# A nanobody against the loops and helices of a deazaflavin-dependent oxidoreductase

A histidine projects from a surface loop of the target, a nitroreductase family deazaflavin-dependent oxidoreductase from the Terrabacteria group. Its ring can both pack against other side chains and form hydrogen bonds, and its surroundings are similarly mixed, with a methionine beside it and glutamates a few residues away on either side. Rounds of mutation, each applied to the best nanobody so far (the working design), explore this site. All structures and outcomes described here are computed, and none rests on a binding measurement.

Target sequence: MTVPDDIAAVNRRVIEQFRAGGEIEGMHREALLLLTTTGRRSGRSHTSPMMFHRDGERLLVVASNIGAPRHPDWYANLVADPEVTVEVGDETYDALATPLTGDDRAATWAMLKQTYPFFADHEGRTTREIPVVALTRRS

Starting nanobody: QLQLVESGGGLVQAGGSMRLSCAASGFTSSNFMGWHRQAPGKQRELVAKIFAGLTKYDDSVKGRFTISRDNTKNTVYLQMNSLKVEDTAVYYCAASLLDTVSRFQYWGQGTQVTVSS

Residues are numbered sequentially along each chain, without an antibody numbering scheme. Target residues are marked as such, and all others belong to the nanobody.

In the starting model, all three of the nanobody's binding loops touch the target. CDR1 and CDR2 meet around the histidine, target H28, and also reach target Y116, F118 and R125. CDR3 extends from the target's N-terminal helix to the loop carrying target N65 and I66.

## CDR1 and its neighbouring loops

The first round combines F27Y in CDR1 with V101G in CDR3, and the pair comes out ahead in the prediction. F27 has no steady partner, whereas Y27 lies against target R125. V101 only grazes target I7, whereas G101 forms a backbone hydrogen bond to target N11, perhaps because glycine lets the loop approach more closely. Elsewhere, K56 gains a salt bridge to target E30 and D99 a hydrogen bond to target S64, although R103 moves near the like charge of target R13. The credit cannot be divided, and both mutations enter the working design.

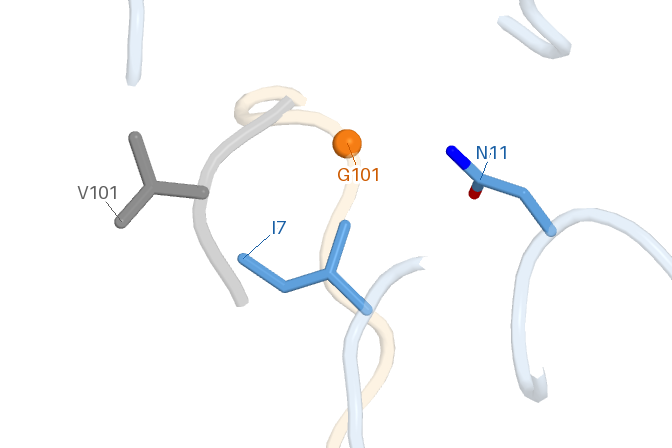
V101G beside target I7 and N11, with the old binder laid onto the new pose, the old side chain in gray, the new residue in orange and the target in blue. Here and below, any dashes link polar atoms that lie close in one sampled model; the text goes by what most predictions agree on, which may be fewer bonds.

N31P, in CDR1, is about level with the working design by the score. Proline rests on target F118 just as asparagine does. S29 gains a backbone hydrogen bond to target D121, while K56 loses its salt bridge to target E30. The loop seems to accept the restricted backbone of proline without net benefit, and N31 stays.

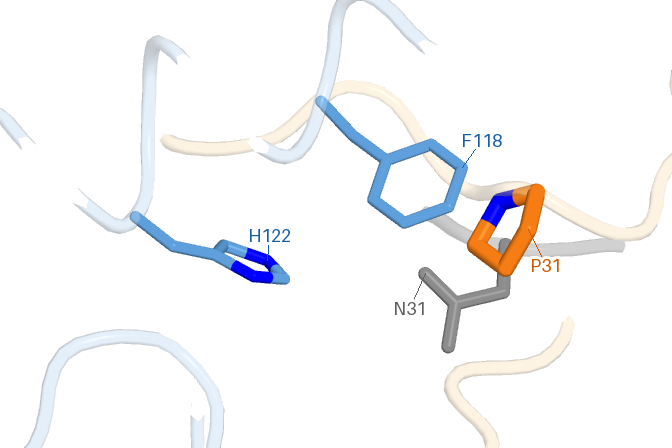
N31P with target F118 and H122.

For F51W, in CDR2, the predicted effect is strongly negative. F51 sits among target H28, A31, M51, Y116 and F118, a largely nonpolar pocket assembled from separate stretches of the chain. The tryptophan variant cannot be placed reliably on the target, so its contacts are unknown. A reasonable inference is that the double ring is too large for this space. The mutation is discarded.

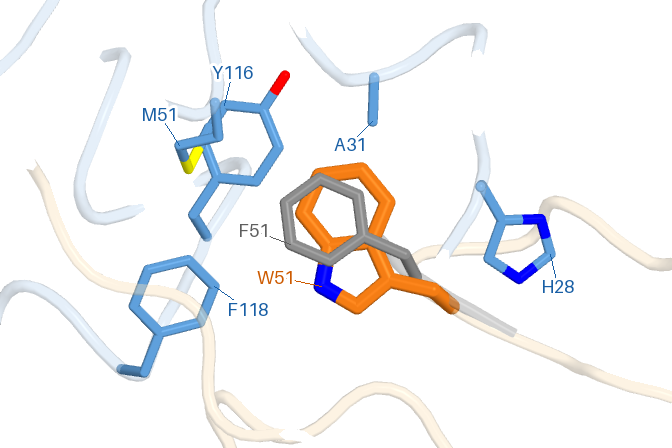
F51W among target H28, A31, M51, Y116 and F118.

The next round makes F32G in CDR1, which comes out behind in the prediction. The phenylalanine covers target M27, H28 and A31, and without it the model settles on no dependable arrangement of the complex. Glycine removes that nonpolar cover and also loosens the backbone, either of which could account for the loss. F32 is retained.

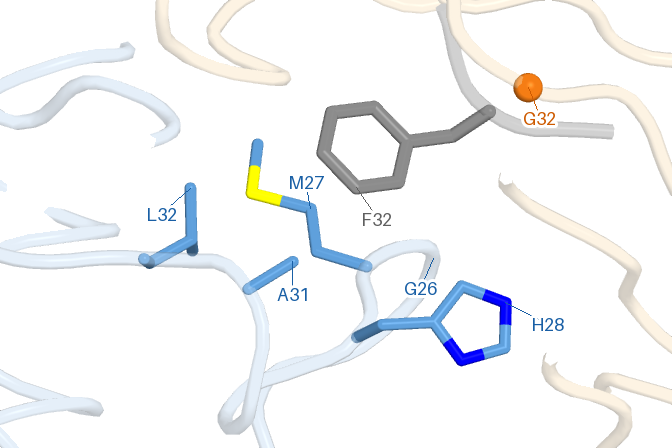
F32G beside target G26, M27, H28, A31 and L32.

S29T, also in CDR1, has a roughly neutral predicted effect. Serine brushes target F118, D121 and H122, and threonine brushes only the first two, so the added methyl group appears to find little to do. A new contact between T100 and target W74 brings no evident advantage, and the working design is unchanged.

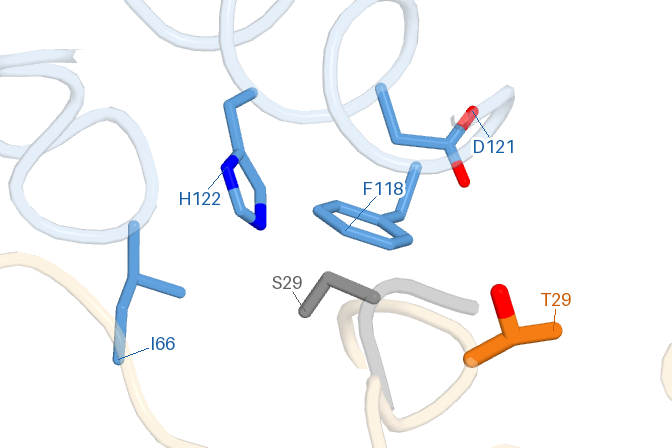
S29T with target I66, F118, D121 and H122.

F51H returns to CDR2 and is inferior by the score. No trustworthy model emerges to show what becomes of the contacts with target H28, A31, M51, Y116 and F118. Histidine is smaller and more polar than phenylalanine, and burying it is costly unless its nitrogens find partners. Together with the tryptophan result, this suggests that the pocket selects for both size and nonpolar character. F51 remains.

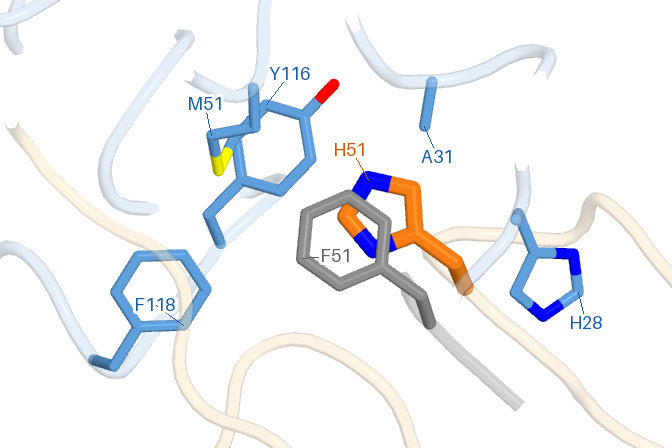
F51H among target H28, A31, M51, Y116 and F118.

## CDR3 and the tip of CDR2

N31P reappears together with T100D in CDR3, and the combination is superior by the score. P31 again keeps the contact with target F118. Where T100 simply leans on target N65, D100 forms a backbone hydrogen bond to it, touches target P72 and hydrogen-bonds to the backbone of target D73, despite the nearby negative charge of that residue. Among other shifts, T28 gains a hydrogen bond to target R125, D99 loses its bond to target S64, and R103 moves away from target R13.

Because N31P alone is neutral on the same background, the gain probably comes from the aspartate, alone or in concert with the proline. A short carboxylate side chain is well suited to accepting hydrogen bonds from a loop backbone. Both mutations are carried forward.

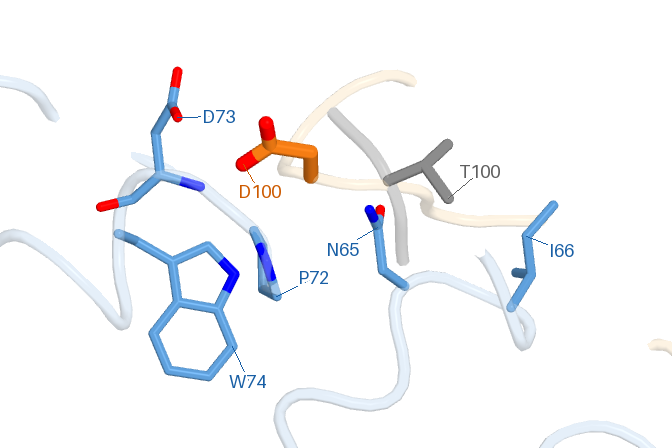
T100D with target N65, I66, P72, D73 and W74.

With A52V, in CDR2, the predicted effect is positive. Alanine and valine both lie against target Y116, and the only other change is the loss of the hydrogen bond between T28 and target R125. The contacts alone therefore do not explain the gain, although the branched valine may cover more of the tyrosine ring. V52 joins the working design.

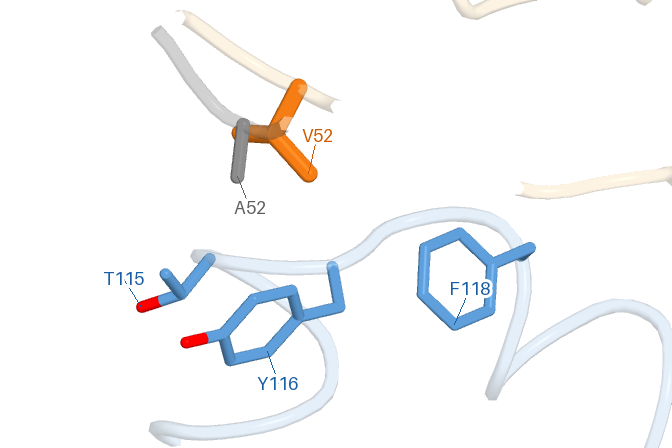
A52V beside target T115, Y116 and F118.

R103I, in CDR3, comes out ahead in the prediction. Arginine lies across target V10, V14 and M27 and hydrogen-bonds to the backbone of target E25. Isoleucine gives up that bond, but keeps the nonpolar partners, adds target P49 and preserves the backbone hydrogen bond to target N11. This hydrophobic patch plausibly suits a compact, uncharged side chain better than a long, charged one. Nearby, the backbone of Q105 pairs with that of target D5. The mutation is kept.

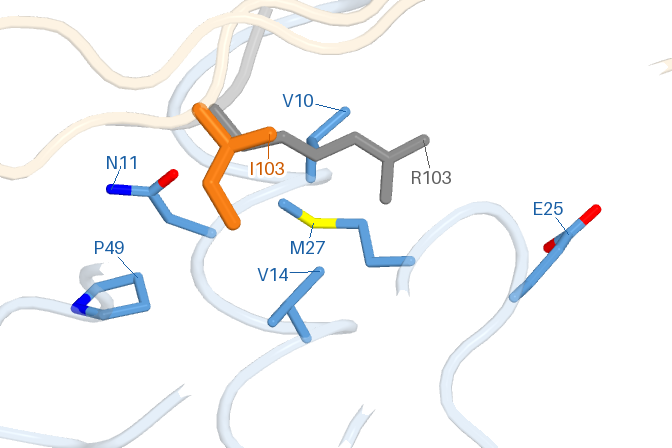
R103I with target V10, N11, V14, E25, M27 and P49.

The adjacent CDR3 mutations L98M and D99Y are together superior by the score. L98 touches target M27 and M50, whereas the more flexible M98 lies along the strand at target M50 and M51. Y99 keeps the aspartate's contact with target I66 and extends to target N65. L97 also reaches target I66 and S29 settles on target F118, while G101 loses its hydrogen bond to target N11. Broader nonpolar packing may outweigh that loss, but neither mutation is tested alone. Both are adopted.

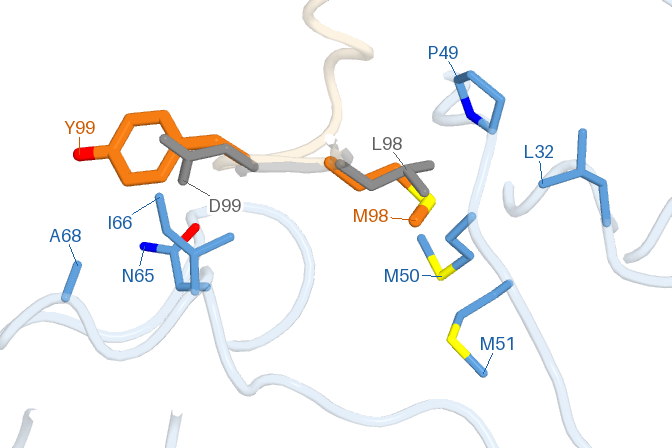
L98M and D99Y with target L32, P49, M50, M51, N65, I66 and A68.

## Around the target's H28 and N65 loops

L54V, in CDR2, comes out about even in the prediction. Both residues touch target H28 and form a backbone hydrogen bond to it. The shorter valine no longer reaches target E30, while F32 regains contact with target H28. The extra reach of leucine thus seems to matter little, and the working design keeps L54.

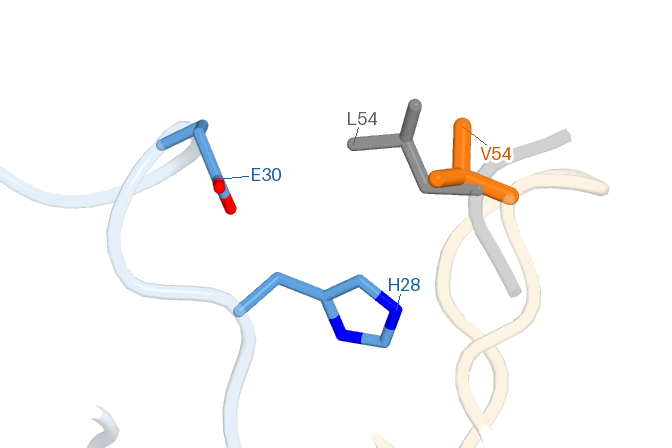
L54V beside target H28 and E30.

F32Y in CDR1, paired with S102P in CDR3, is far inferior by the score. F32 now rests on target M27, A31 and L32, whereas Y32 shifts to target G26, M27 and H28. Position 102 only skims target I7 and N11 as either residue. Despite some new contacts at S96 and M98, T28 loses a hydrogen bond to target D121 and S29 leaves target F118. The hydroxyl may be unwelcome on a nonpolar patch, or the proline may distort CDR3, and this round cannot distinguish the two. Neither is kept.

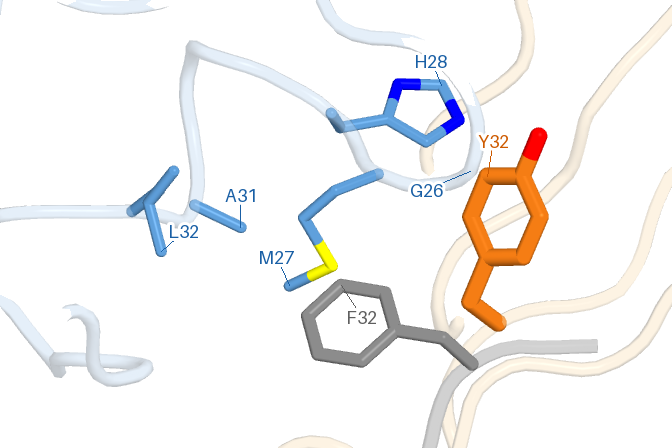
F32Y with target G26, M27, H28, A31 and L32.

Y99G and I103Y, both in CDR3, come out far behind in the prediction. Glycine replaces the tyrosine's packing against target N65 and I66 with glancing contacts to target P49 and I66. Y103 still touches target V10 and M27, but loses target V14 and P49 as well as the backbone hydrogen bond to target N11. One position seems to have too little side chain and the other a poorly fitting ring, though their shares of the loss are unknown. Y99 and I103 stay.

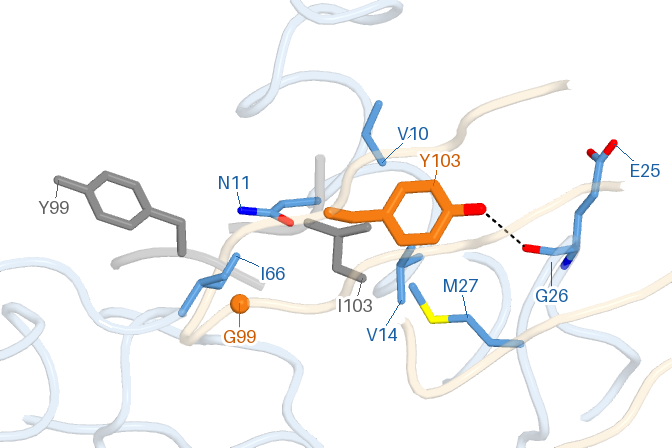
I103Y and Y99G with target V10, N11, V14, E25, G26, M27 and I66.

The predicted effect of D100V, in CDR3, is strongly negative. Valine preserves the backbone hydrogen bond to target N65, but loses the contact with target P72 and the bond to the backbone of target D73. Y27 and L97 also lose their packing against target R125 and I66, respectively. The aspartate's polar attachment appears to be worth more than relief from the neighbouring like charge, in keeping with the earlier T100D round. D100 is retained.

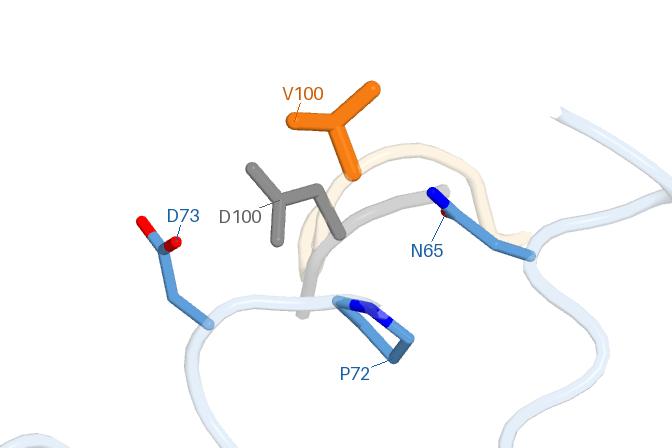
D100V beside target N65, P72 and D73.

K49V, in CDR2, is inferior by the score. Lysine forms a salt bridge with target E23 and hydrogen bonds to the backbones of target I24 and M27, while lying along target G26, M27 and H28. Valine still touches target G26 and H28 and gains a backbone hydrogen bond to the latter, but the salt bridge and the lysine's hydrogen bonds disappear. This loop probably needs both the reach and the positive tip of lysine, and K49 stays.

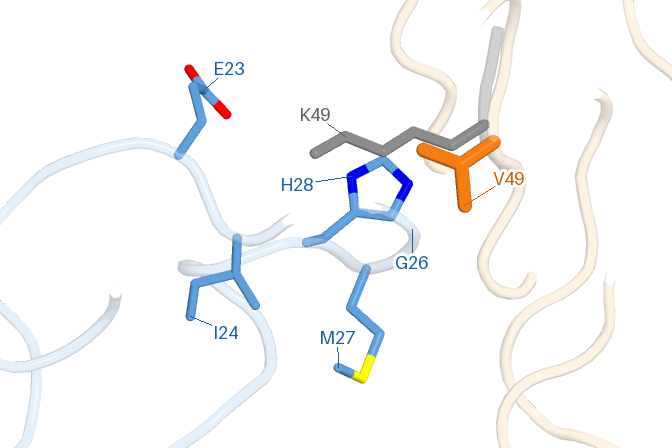
K49V with target E23, I24, G26, M27 and H28.

Y27T, in CDR1, leaves the prediction essentially unchanged. Tyrosine lies against target I66 and R125, whereas threonine makes a backbone hydrogen bond to target R125. One interaction may compensate for the other, which suggests that an aromatic ring is dispensable here in this background. The working design keeps Y27.

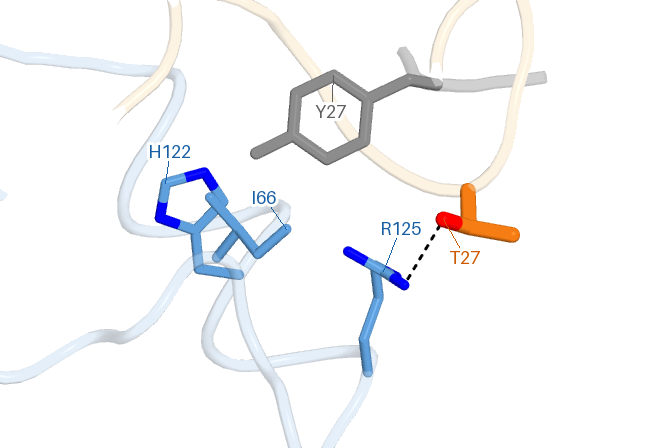
Y27T with target I66, H122 and R125.

## The interface as a whole

The best design overall carries F27Y, N31P, A52V, L98M, D99Y, T100D, V101G and R103I. It comes out far ahead of the starting nanobody in the prediction, and its interface is modelled with confidence.

Final nanobody: QLQLVESGGGLVQAGGSMRLSCAASGYTSSPFMGWHRQAPGKQRELVAKIFVGLTKYDDSVKGRFTISRDNTKNTVYLQMNSLKVEDTAVYYCAASLMYDGSIFQYWGQGTQVTVSS

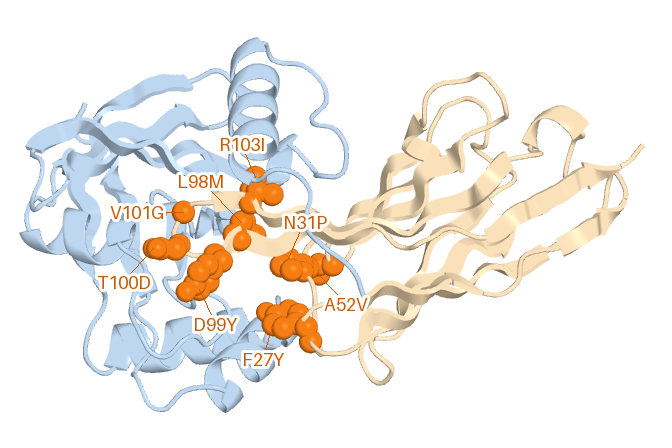
The whole final complex, with the target in pale blue, the binder in pale orange and the side chains that differ from the start as orange spheres.

Around target H28, the predictions favor three residues present from the start: phenylalanine at 51 to fill the pocket, phenylalanine at 32 to cover target M27, A31 and L32, and lysine at 49 to reach target E23 and the loop backbone. Beside them, valine is preferred to alanine at 52, against target Y116.

In CDR3, they favor aspartate at 100 to engage the backbone of target D73, and a branched aliphatic residue at 103 for the patch around target V10 and V14. Methionine at 98 and tyrosine at 99 are supported as a pair, and glycine at 101 only in company with F27Y. Positions 27, 29, 31 and 54 tolerate the single substitutions tried.

The predictions argue against a larger or more polar ring at 51, glycine at 32, and valine in place of the charged residues at 49 and 100. They also disfavor F32Y combined with S102P, and Y99G combined with I103Y. Overall, they favor closely fitted nonpolar side chains on this target's hydrophobic patches, with charged groups placed where they can bond to its loops.